The target is an ArnR1-like winged helix-turn-helix domain-containing protein from Candidatus Lokiarchaeota.

Target sequence: MSYFFKLYRKKGVNETLDVLNNYKGKACKQSEFFQNLKDRESYLNSFFRVKDELLKYKLIAYRLDNDNEKVIYITEKGLELYNKIQEIEKIITEELSAK

Starting binder: GAYDEIEELVDKYSEKDKIKVLDAFSAENPAVKEFYEEKLKGKPVTKENFLDVVAYAIYQAYLKLEAKGVKDENGDSEDQAIKLVKNKMIKIAQ

The two are predicted to dock like this:
């Protein structure tokens, strides 16, 4: 099985990247990130399952902001992967769109 | 990592073990109790909905550790929260 399928078969990968892509600046404080995930069906569980892999492949990362608060963000590599997956999804679902 | 170890534990849990853990977490934390009742209301306990409650318990542990400024040697309250919940699960289900 390819690296892509091993990674993306875990629904938390796309879910996590999608959540982070939707923040302004592609980043948010770790506490705010968890507050968002707790309100979504299975997103906390799904994130914890994939966190180490996302960090290993440098698709997400942590930094400290100006107030020394931990911030989680989608990297440039993570965003590139996410956008290519969205392109693939558009190819698959093209005939479903109401143009 | 430590969450993989939680999943391995859960794969070995009976439904009785899962209910025992959920009851203990609910008794310990009212927010976890509320989430458990909302998530599992009228549903059989499955691996996935059980882990949703466990993940929420980790979130609650993370909030307490962040509020206290308590971090592991790597400066990560998240990983410490996961380890704490794992250790509680082991003690409860033994």

All structures and all effects of sequence changes described here are computational predictions, not measurements.

## Step 1: Asp52

The starting binder is the first reference, the design against which a replacement is judged. Changing its aspartate 52 to asparagine, in helix 4, leaves computed binding about level.

The aspartate hydrogen-bonds to target Ser42 but lies near the negative charge of target Glu41. Asparagine removes that repulsion, still touches Ser42 and hydrogen-bonds to target Asn45 instead, while binder Lys39 loses its salt bridge to Glu41. Gains and losses may cancel, and Asp52 stays.

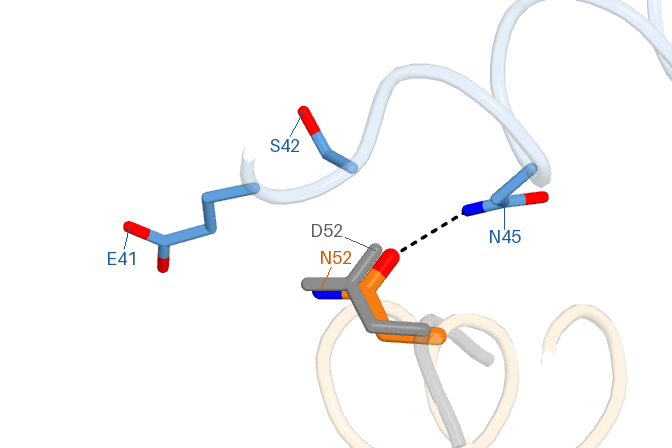
Binder aspartate 52 to asparagine, with the old side chain in gray, the new one in orange, and target Glu41, Ser42 and Asn45 in blue. These views use one predicted model apiece and draw its polar contacts as dashes; a bond that most other predictions lack is treated as absent in the text.

## Step 2: Lys64

Also in binder helix 4, lysine 64 to alanine makes no appreciable difference to computed binding. Neither side chain keeps a contact with the target, which probably explains why length and charge can both be spared. The reference is unchanged.

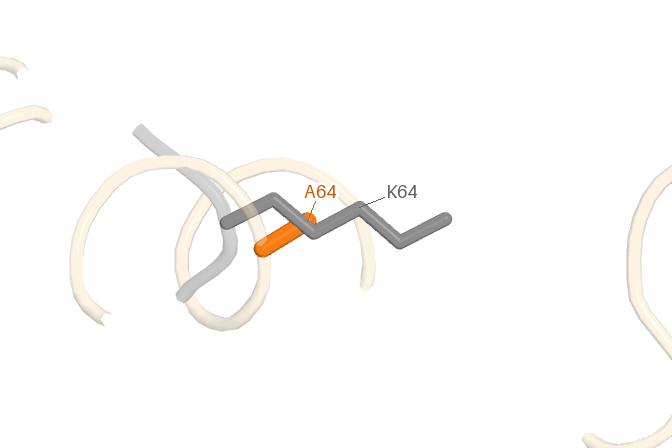
Binder lysine 64 to alanine, with no target residue near enough to show.

## Step 3: Asp79

Computed binding holds steady on changing aspartate 79 to glutamate in binder helix 5. Both acids form a salt bridge with target Lys51, whose flexible side chain presumably accommodates the extra methylene group. The replacement is not kept.

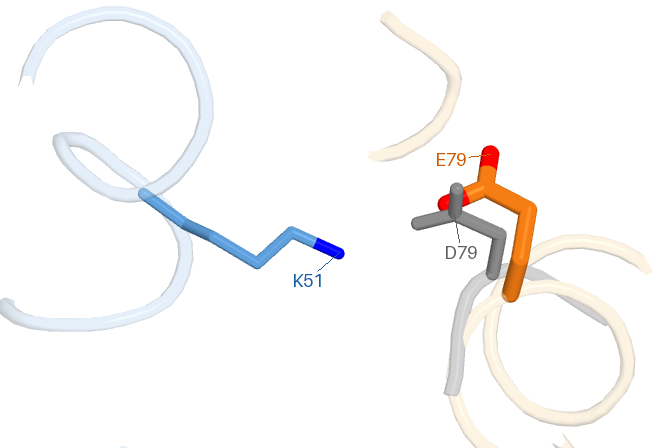
Binder aspartate 79 to glutamate, beside target Lys51.

## Step 4: Tyr62

With tyrosine 62 to asparagine in binder helix 4, computed binding goes down sharply. The tyrosine lies against target Gln30, Ser31 and Phe34, whereas asparagine only grazes Gln30. New contacts arise elsewhere, including binder Phe35 with target Lys38, but they apparently cannot make up for the broad aromatic surface. The reference keeps its tyrosine.

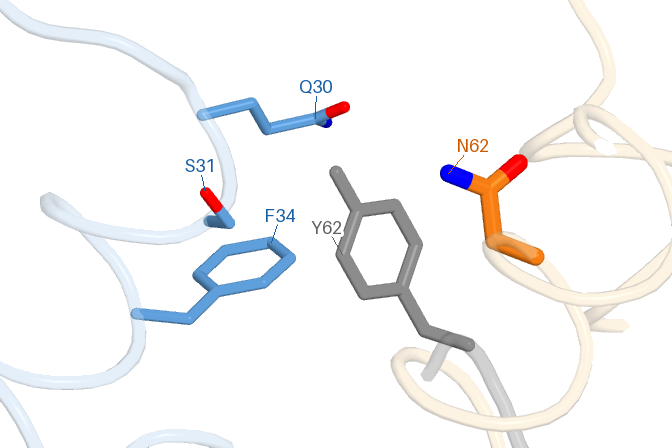
Binder tyrosine 62 to asparagine, with target Gln30, Ser31 and Phe34.

## Step 5: Tyr56

Changing tyrosine 56 to glutamate in the same binder helix sends computed binding down. The ring rests against target Lys38, and glutamate forms a salt bridge with that lysine instead. Meanwhile, the binder loses its salt bridge to target Glu41 and its hydrogen bond to target Ser42. Charged groups must shed water to pair, so the new bridge may be worth less than what it displaces. Tyr56 stays.

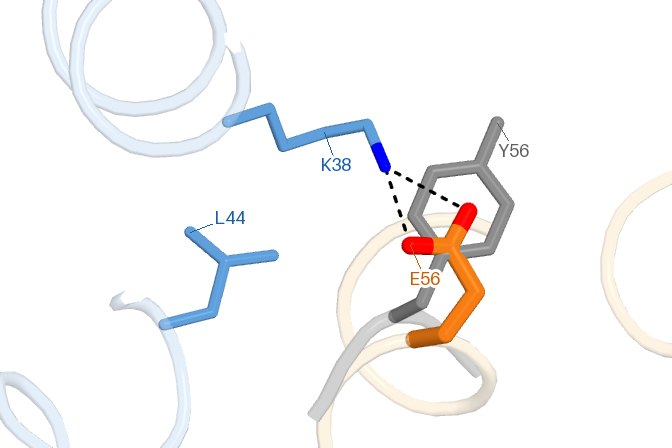
Binder tyrosine 56 to glutamate, near target Lys38 and Leu44.

## Step 6: Leu51

Computed binding goes down with leucine 51 to valine in binder helix 4. Leucine only brushes target Asn45 and Arg49, while valine sits more firmly against Asn45. However, binder Glu48 loses both its hydrogen bond to Asn45 and its salt bridge to Arg49. The closer contact seems to come at a neighbor's expense, and leucine is retained.

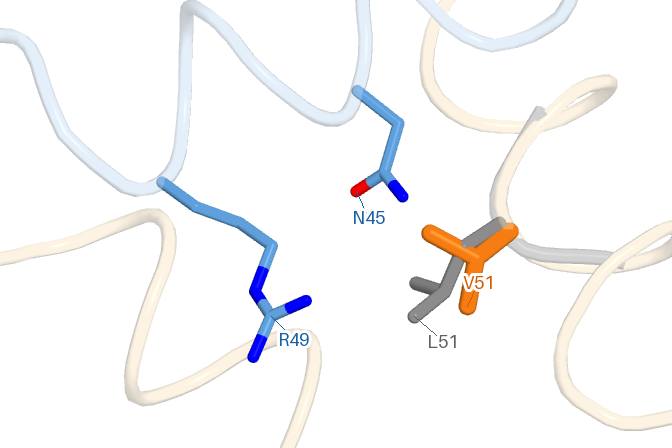
Binder leucine 51 to valine, with target Asn45 and Arg49.

## Step 7: Ala55

Alanine 55 to isoleucine, in binder helix 4, brings computed binding down. Alanine's methyl group nestles among target Leu44, Asn45 and Phe48. Isoleucine loses Leu44, and the binder shifts: its helix 1 gains backbone hydrogen bonds to target Asp52 but gives up contacts with target Asn45 and Arg49. The space appears too tight for the larger side chain, so alanine stays.

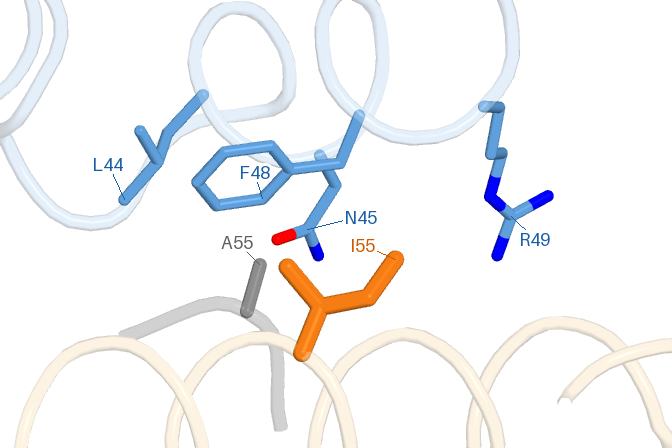
Binder alanine 55 to isoleucine, among target Leu44, Asn45, Phe48 and Arg49.

## Step 8: Ala55

At the same binder position, alanine 55 to methionine also takes computed binding down. Methionine touches target Phe48 and Arg49, abandoning alanine's contacts with Leu44 and Asn45, and the binder shifts much as before. Since a flexible chain and a branched one have similar effects, size is the likely difficulty. The reference is unchanged.

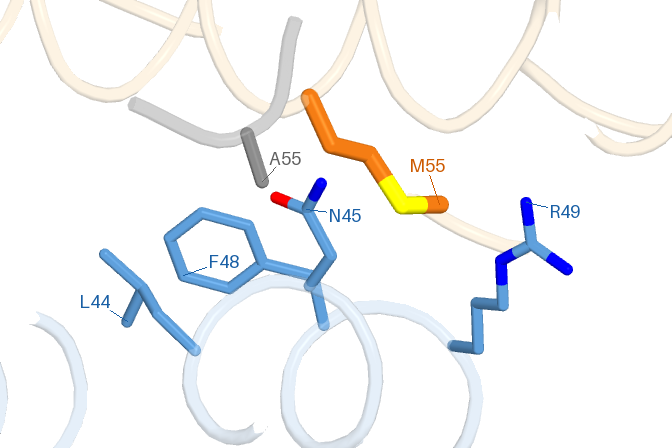
Binder alanine 55 to methionine, among target Leu44, Asn45, Phe48 and Arg49.

## Step 9: Tyr62

On changing binder tyrosine 62 to aspartate, computed binding goes down steeply. Aspartate forms a salt bridge with target Lys70 but surrenders the ring's contacts with target Gln30, Ser31 and Phe34. Binder Tyr3 also loses its hydrogen bond to target Asn45. As at binder position 56, an ion pair seems a poor exchange for aromatic packing, and the replacement is dropped.

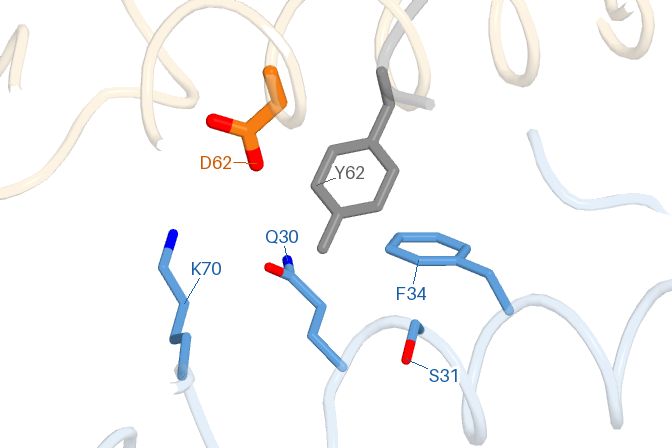
Binder tyrosine 62 to aspartate, with target Gln30, Ser31, Phe34 and Lys70.

## Step 10: Tyr59

Tyrosine 59 to glycine, in binder helix 4, drives computed binding far down. The tyrosine spans target Phe34, Lys38 and Leu44, while glycine makes only a faint contact with Phe34. Lost packing is the simplest explanation, although glycine's flexibility may also weaken the helix. Tyr59 remains.

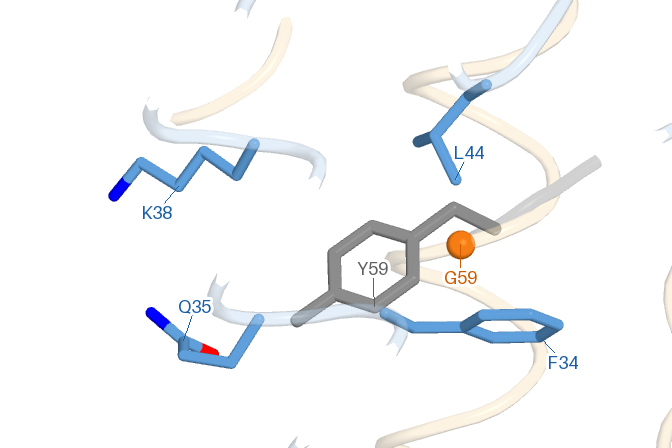
Binder tyrosine 59 to glycine, facing target Phe34, Gln35, Lys38 and Leu44.

## Step 11: Glu78

In binder helix 5, glutamate 78 to phenylalanine leaves computed binding essentially unchanged. Glutamate hydrogen-bonds to the target's Gln30 and Tyr62, forms a salt bridge with its Lys51, and lies against its Phe34, Phe48 and Lys51. Phenylalanine preserves only the packing, and binder Ile82 loses touch with target Phe48. The ring's larger nonpolar surface may offset these losses, but without a gain, glutamate stays.

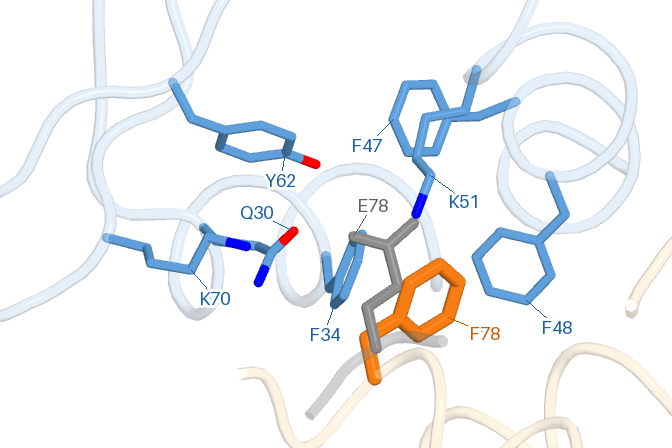
Binder glutamate 78 to phenylalanine, with target residues including Gln30, Phe34, Phe48, Lys51 and Tyr62.

## Step 12: Glu7

Computed binding scarcely moves with glutamate 7 to aspartate in binder helix 1. The shorter acid no longer lies along target Arg49 but keeps the salt bridge to it, suggesting that this packing contributes little. The reference retains Glu7.

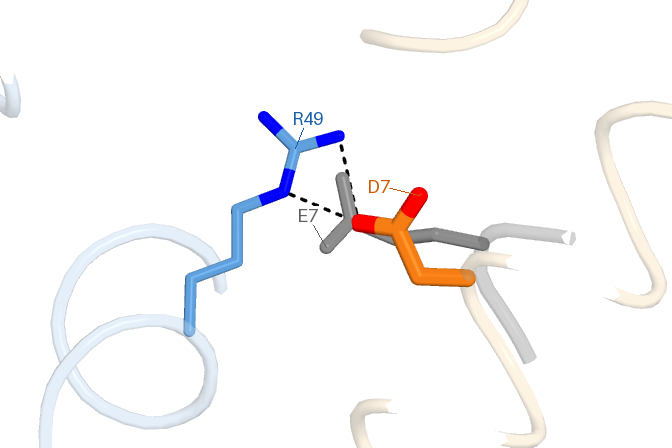
Binder glutamate 7 to aspartate, beside target Arg49.

## Step 13: Tyr62

Changing binder tyrosine 62 to valine moves computed binding down. Valine only skims target Gln30 and Phe34 and misses Ser31, while target Lys70 trades binder Asp76 for binder Glu66 and Ser77. The penalty is milder than with asparagine or aspartate, but a small nonpolar group apparently cannot cover the ring's footprint. Valine is set aside.

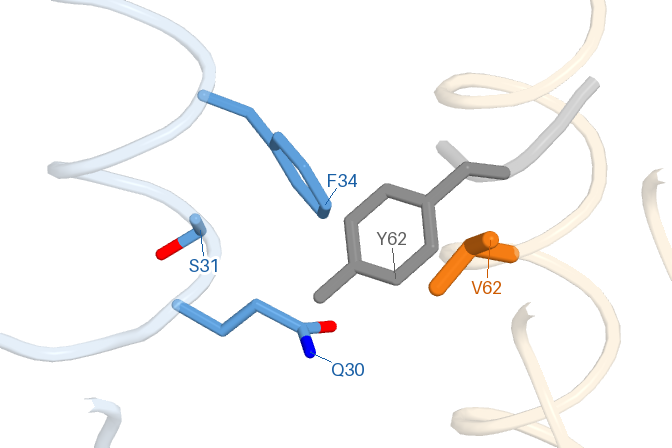
Binder tyrosine 62 to valine, with target Gln30, Ser31 and Phe34.

## Step 14: Gly75

With glycine 75 to threonine in binder helix 5, computed binding goes up. Neither residue has a persistent target contact in this comparison, although binder Tyr59 gains one with target Gln35. Direct contacts therefore do not explain the result. Threonine may restrict a backbone that glycine leaves flexible. This variant becomes the reference.

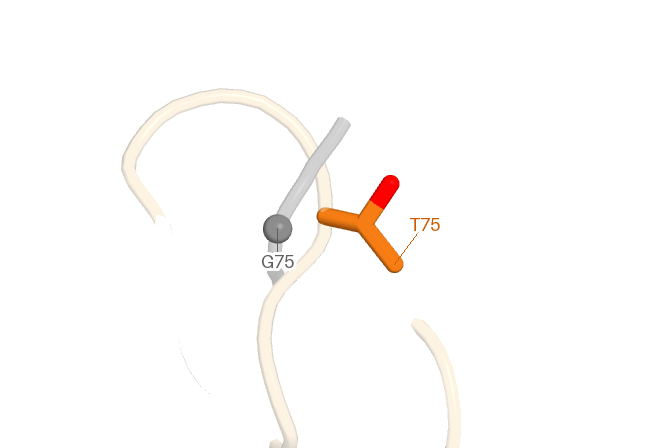
Binder glycine 75 to threonine, with no target residue near enough to show.

## Step 15: Tyr62

In the binder carrying Thr75, tyrosine 62 to serine sends computed binding down. Here the tyrosine touches target Gln30, Ser31 and Phe34 and also hydrogen-bonds to the backbone of Ser31. Serine holds none of these contacts. Polar, charged and nonpolar replacements have now all fallen short, which points to the loss of the large ring as their shared cost. Tyrosine stays.

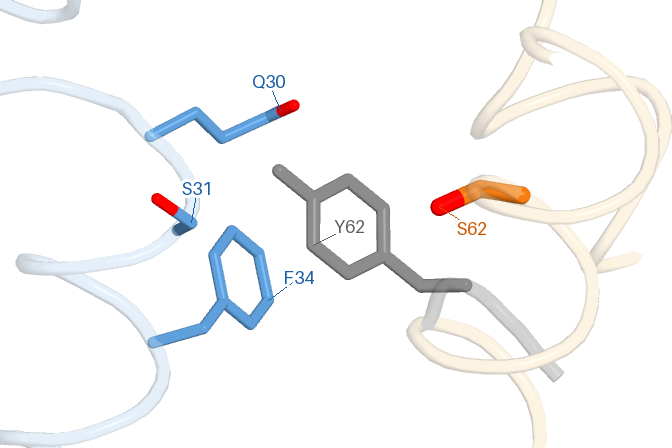
Binder tyrosine 62 to serine, with target Gln30, Ser31 and Phe34.

## Step 16: Tyr3

Tyrosine 3 to threonine, in binder helix 1, takes computed binding down by a wide margin. Tyrosine lies against target Phe48 and Arg49 and hydrogen-bonds to target Asn45. Threonine retains only Phe48, and binder Asp52 also loses a hydrogen bond to Asn45. A new backbone hydrogen bond between binder Ala2 and target Phe48 does not compensate. Threonine probably lacks the reach to span this patch, and it is not kept.

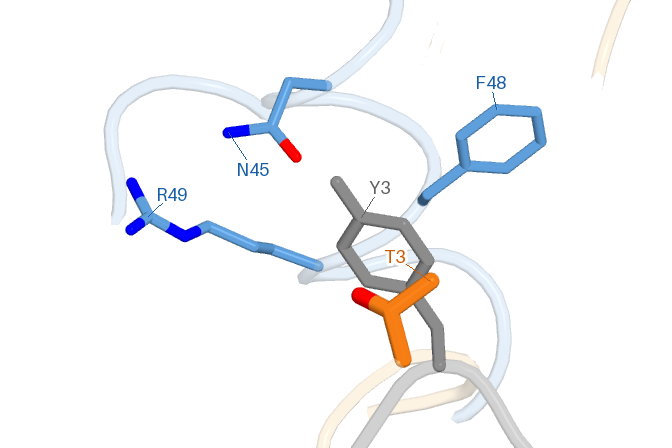
Binder tyrosine 3 to threonine, with target Asn45, Phe48 and Arg49.

## Step 17: Glu78

Computed binding goes down on changing binder glutamate 78 to valine. Like phenylalanine, valine keeps contact with target Phe34, Phe48 and Lys51 while losing the salt bridge and the hydrogen bonds to target Gln30 and Tyr62. Its smaller surface may be too little to repay that loss, though the two replacements are judged against different references. Glutamate remains.

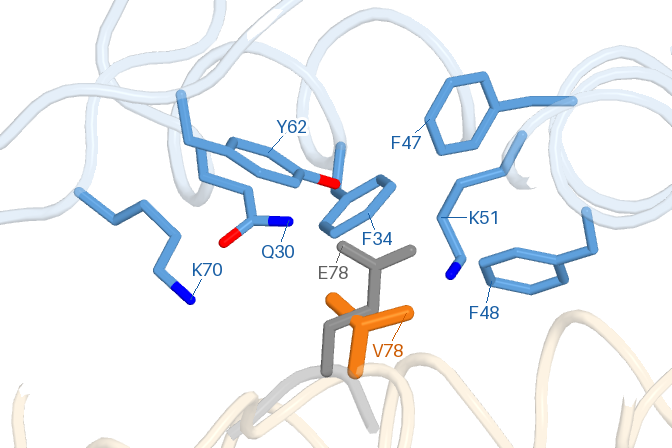
Binder glutamate 78 to valine, with target residues including Gln30, Phe34, Phe48, Lys51 and Tyr62.

## Step 18: Glu73

Glutamate 73 to alanine, in the binder loop before helix 5, sends computed binding up. Glutamate touches target Leu64, whereas alanine touches target Arg63.

Several neighbors change partners too. Binder Glu66 gains a hydrogen bond to target Ser31 as binder Tyr62 loses its own, binder Lys71 meets target Glu69, and binder Asp72 takes over from Asp76 in a salt bridge with target Lys70. The benefit plausibly comes from the whole loop settling differently. This design, with Ala73 and Thr75, becomes the reference.

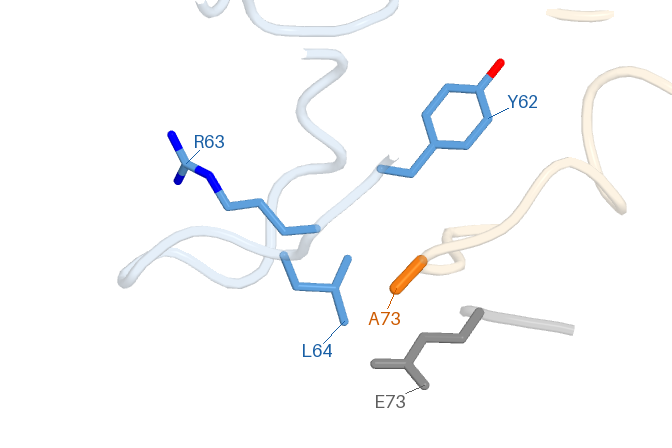
Binder glutamate 73 to alanine, beside target Tyr62, Arg63 and Leu64.

## Step 19: Glu78

With binder glutamate 78 to aspartate, computed binding goes down. In this reference, glutamate forms its salt bridge with target Lys70. Aspartate preserves that bridge and the hydrogen bonds to target Gln30 and Tyr62, but loses the packing against target Gln30, Phe34, Lys51 and Tyr62. Together with the phenylalanine and valine results, this suggests that the position needs reach and contact surface, which charge alone cannot supply. Glutamate is retained.

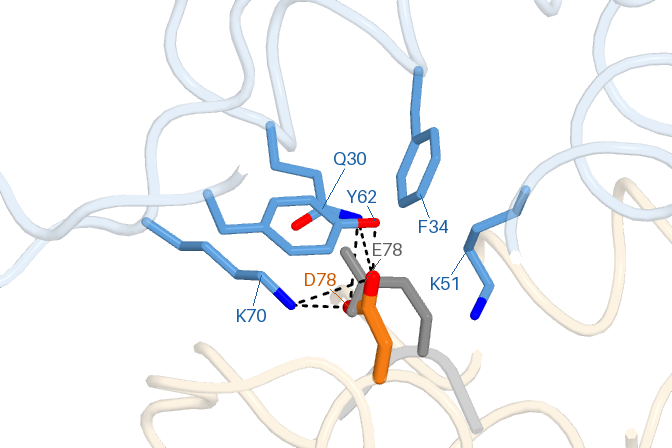
Binder glutamate 78 to aspartate, with target Gln30, Phe34, Lys51, Tyr62 and Lys70.

## The resulting binder

The best design carries two replacements, glycine 75 to threonine and glutamate 73 to alanine. Its computed binding is far above that of the starting binder, and its interface is predicted with confidence.

Final binder: GAYDEIEELVDKYSEKDKIKVLDAFSAENPAVKEFYEEKLKGKPVTKENFLDVVAYAIYQAYLKLEAKGVKDANTDSEDQAIKLVKNKMIKIAQ

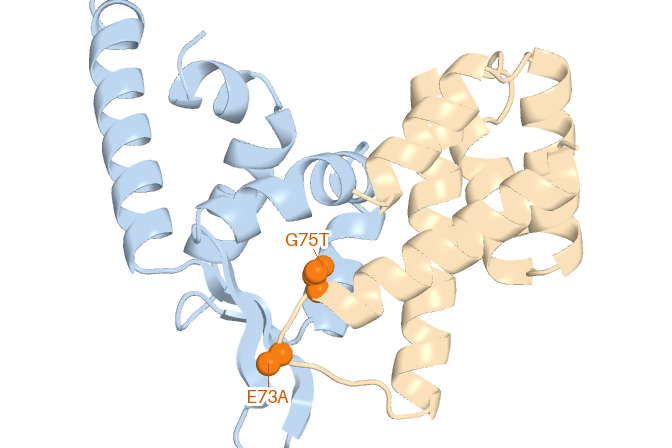
The final complex, with the target in pale blue, the binder in pale orange and the side chains of binder Ala73 and Thr75 as orange spheres.

The predictions favor large aromatic side chains over the target's helical surface around Phe34 and Phe48. Binder Tyr3, Tyr59 and Tyr62 appear to carry this interface, supported by Tyr56 against target Lys38. Binder position 55 does best with a small alanine, and position 51 prefers leucine to valine. Binder position 78 calls for a side chain with reach: glutamate combines packing with polar bonds, and phenylalanine matches it in the starting design.

Around this core, binder Glu7 and Glu48 pair with target Arg49, and binder Asp79 with target Lys51, with either acid tolerated at positions 7 and 79. Near the target's strands, the models favor alanine at binder position 73 and threonine at 75. In the final complex, this binder segment engages target Arg63, Glu69 and Lys70, and its Thr75 now hydrogen-bonds to target Lys51 and touches target Leu55.

On the same predicted evidence, the changes to avoid in the binder are shrinking the interface tyrosines, trading their rings for salt bridges, adding bulk at position 55 and shortening the side chain at position 78.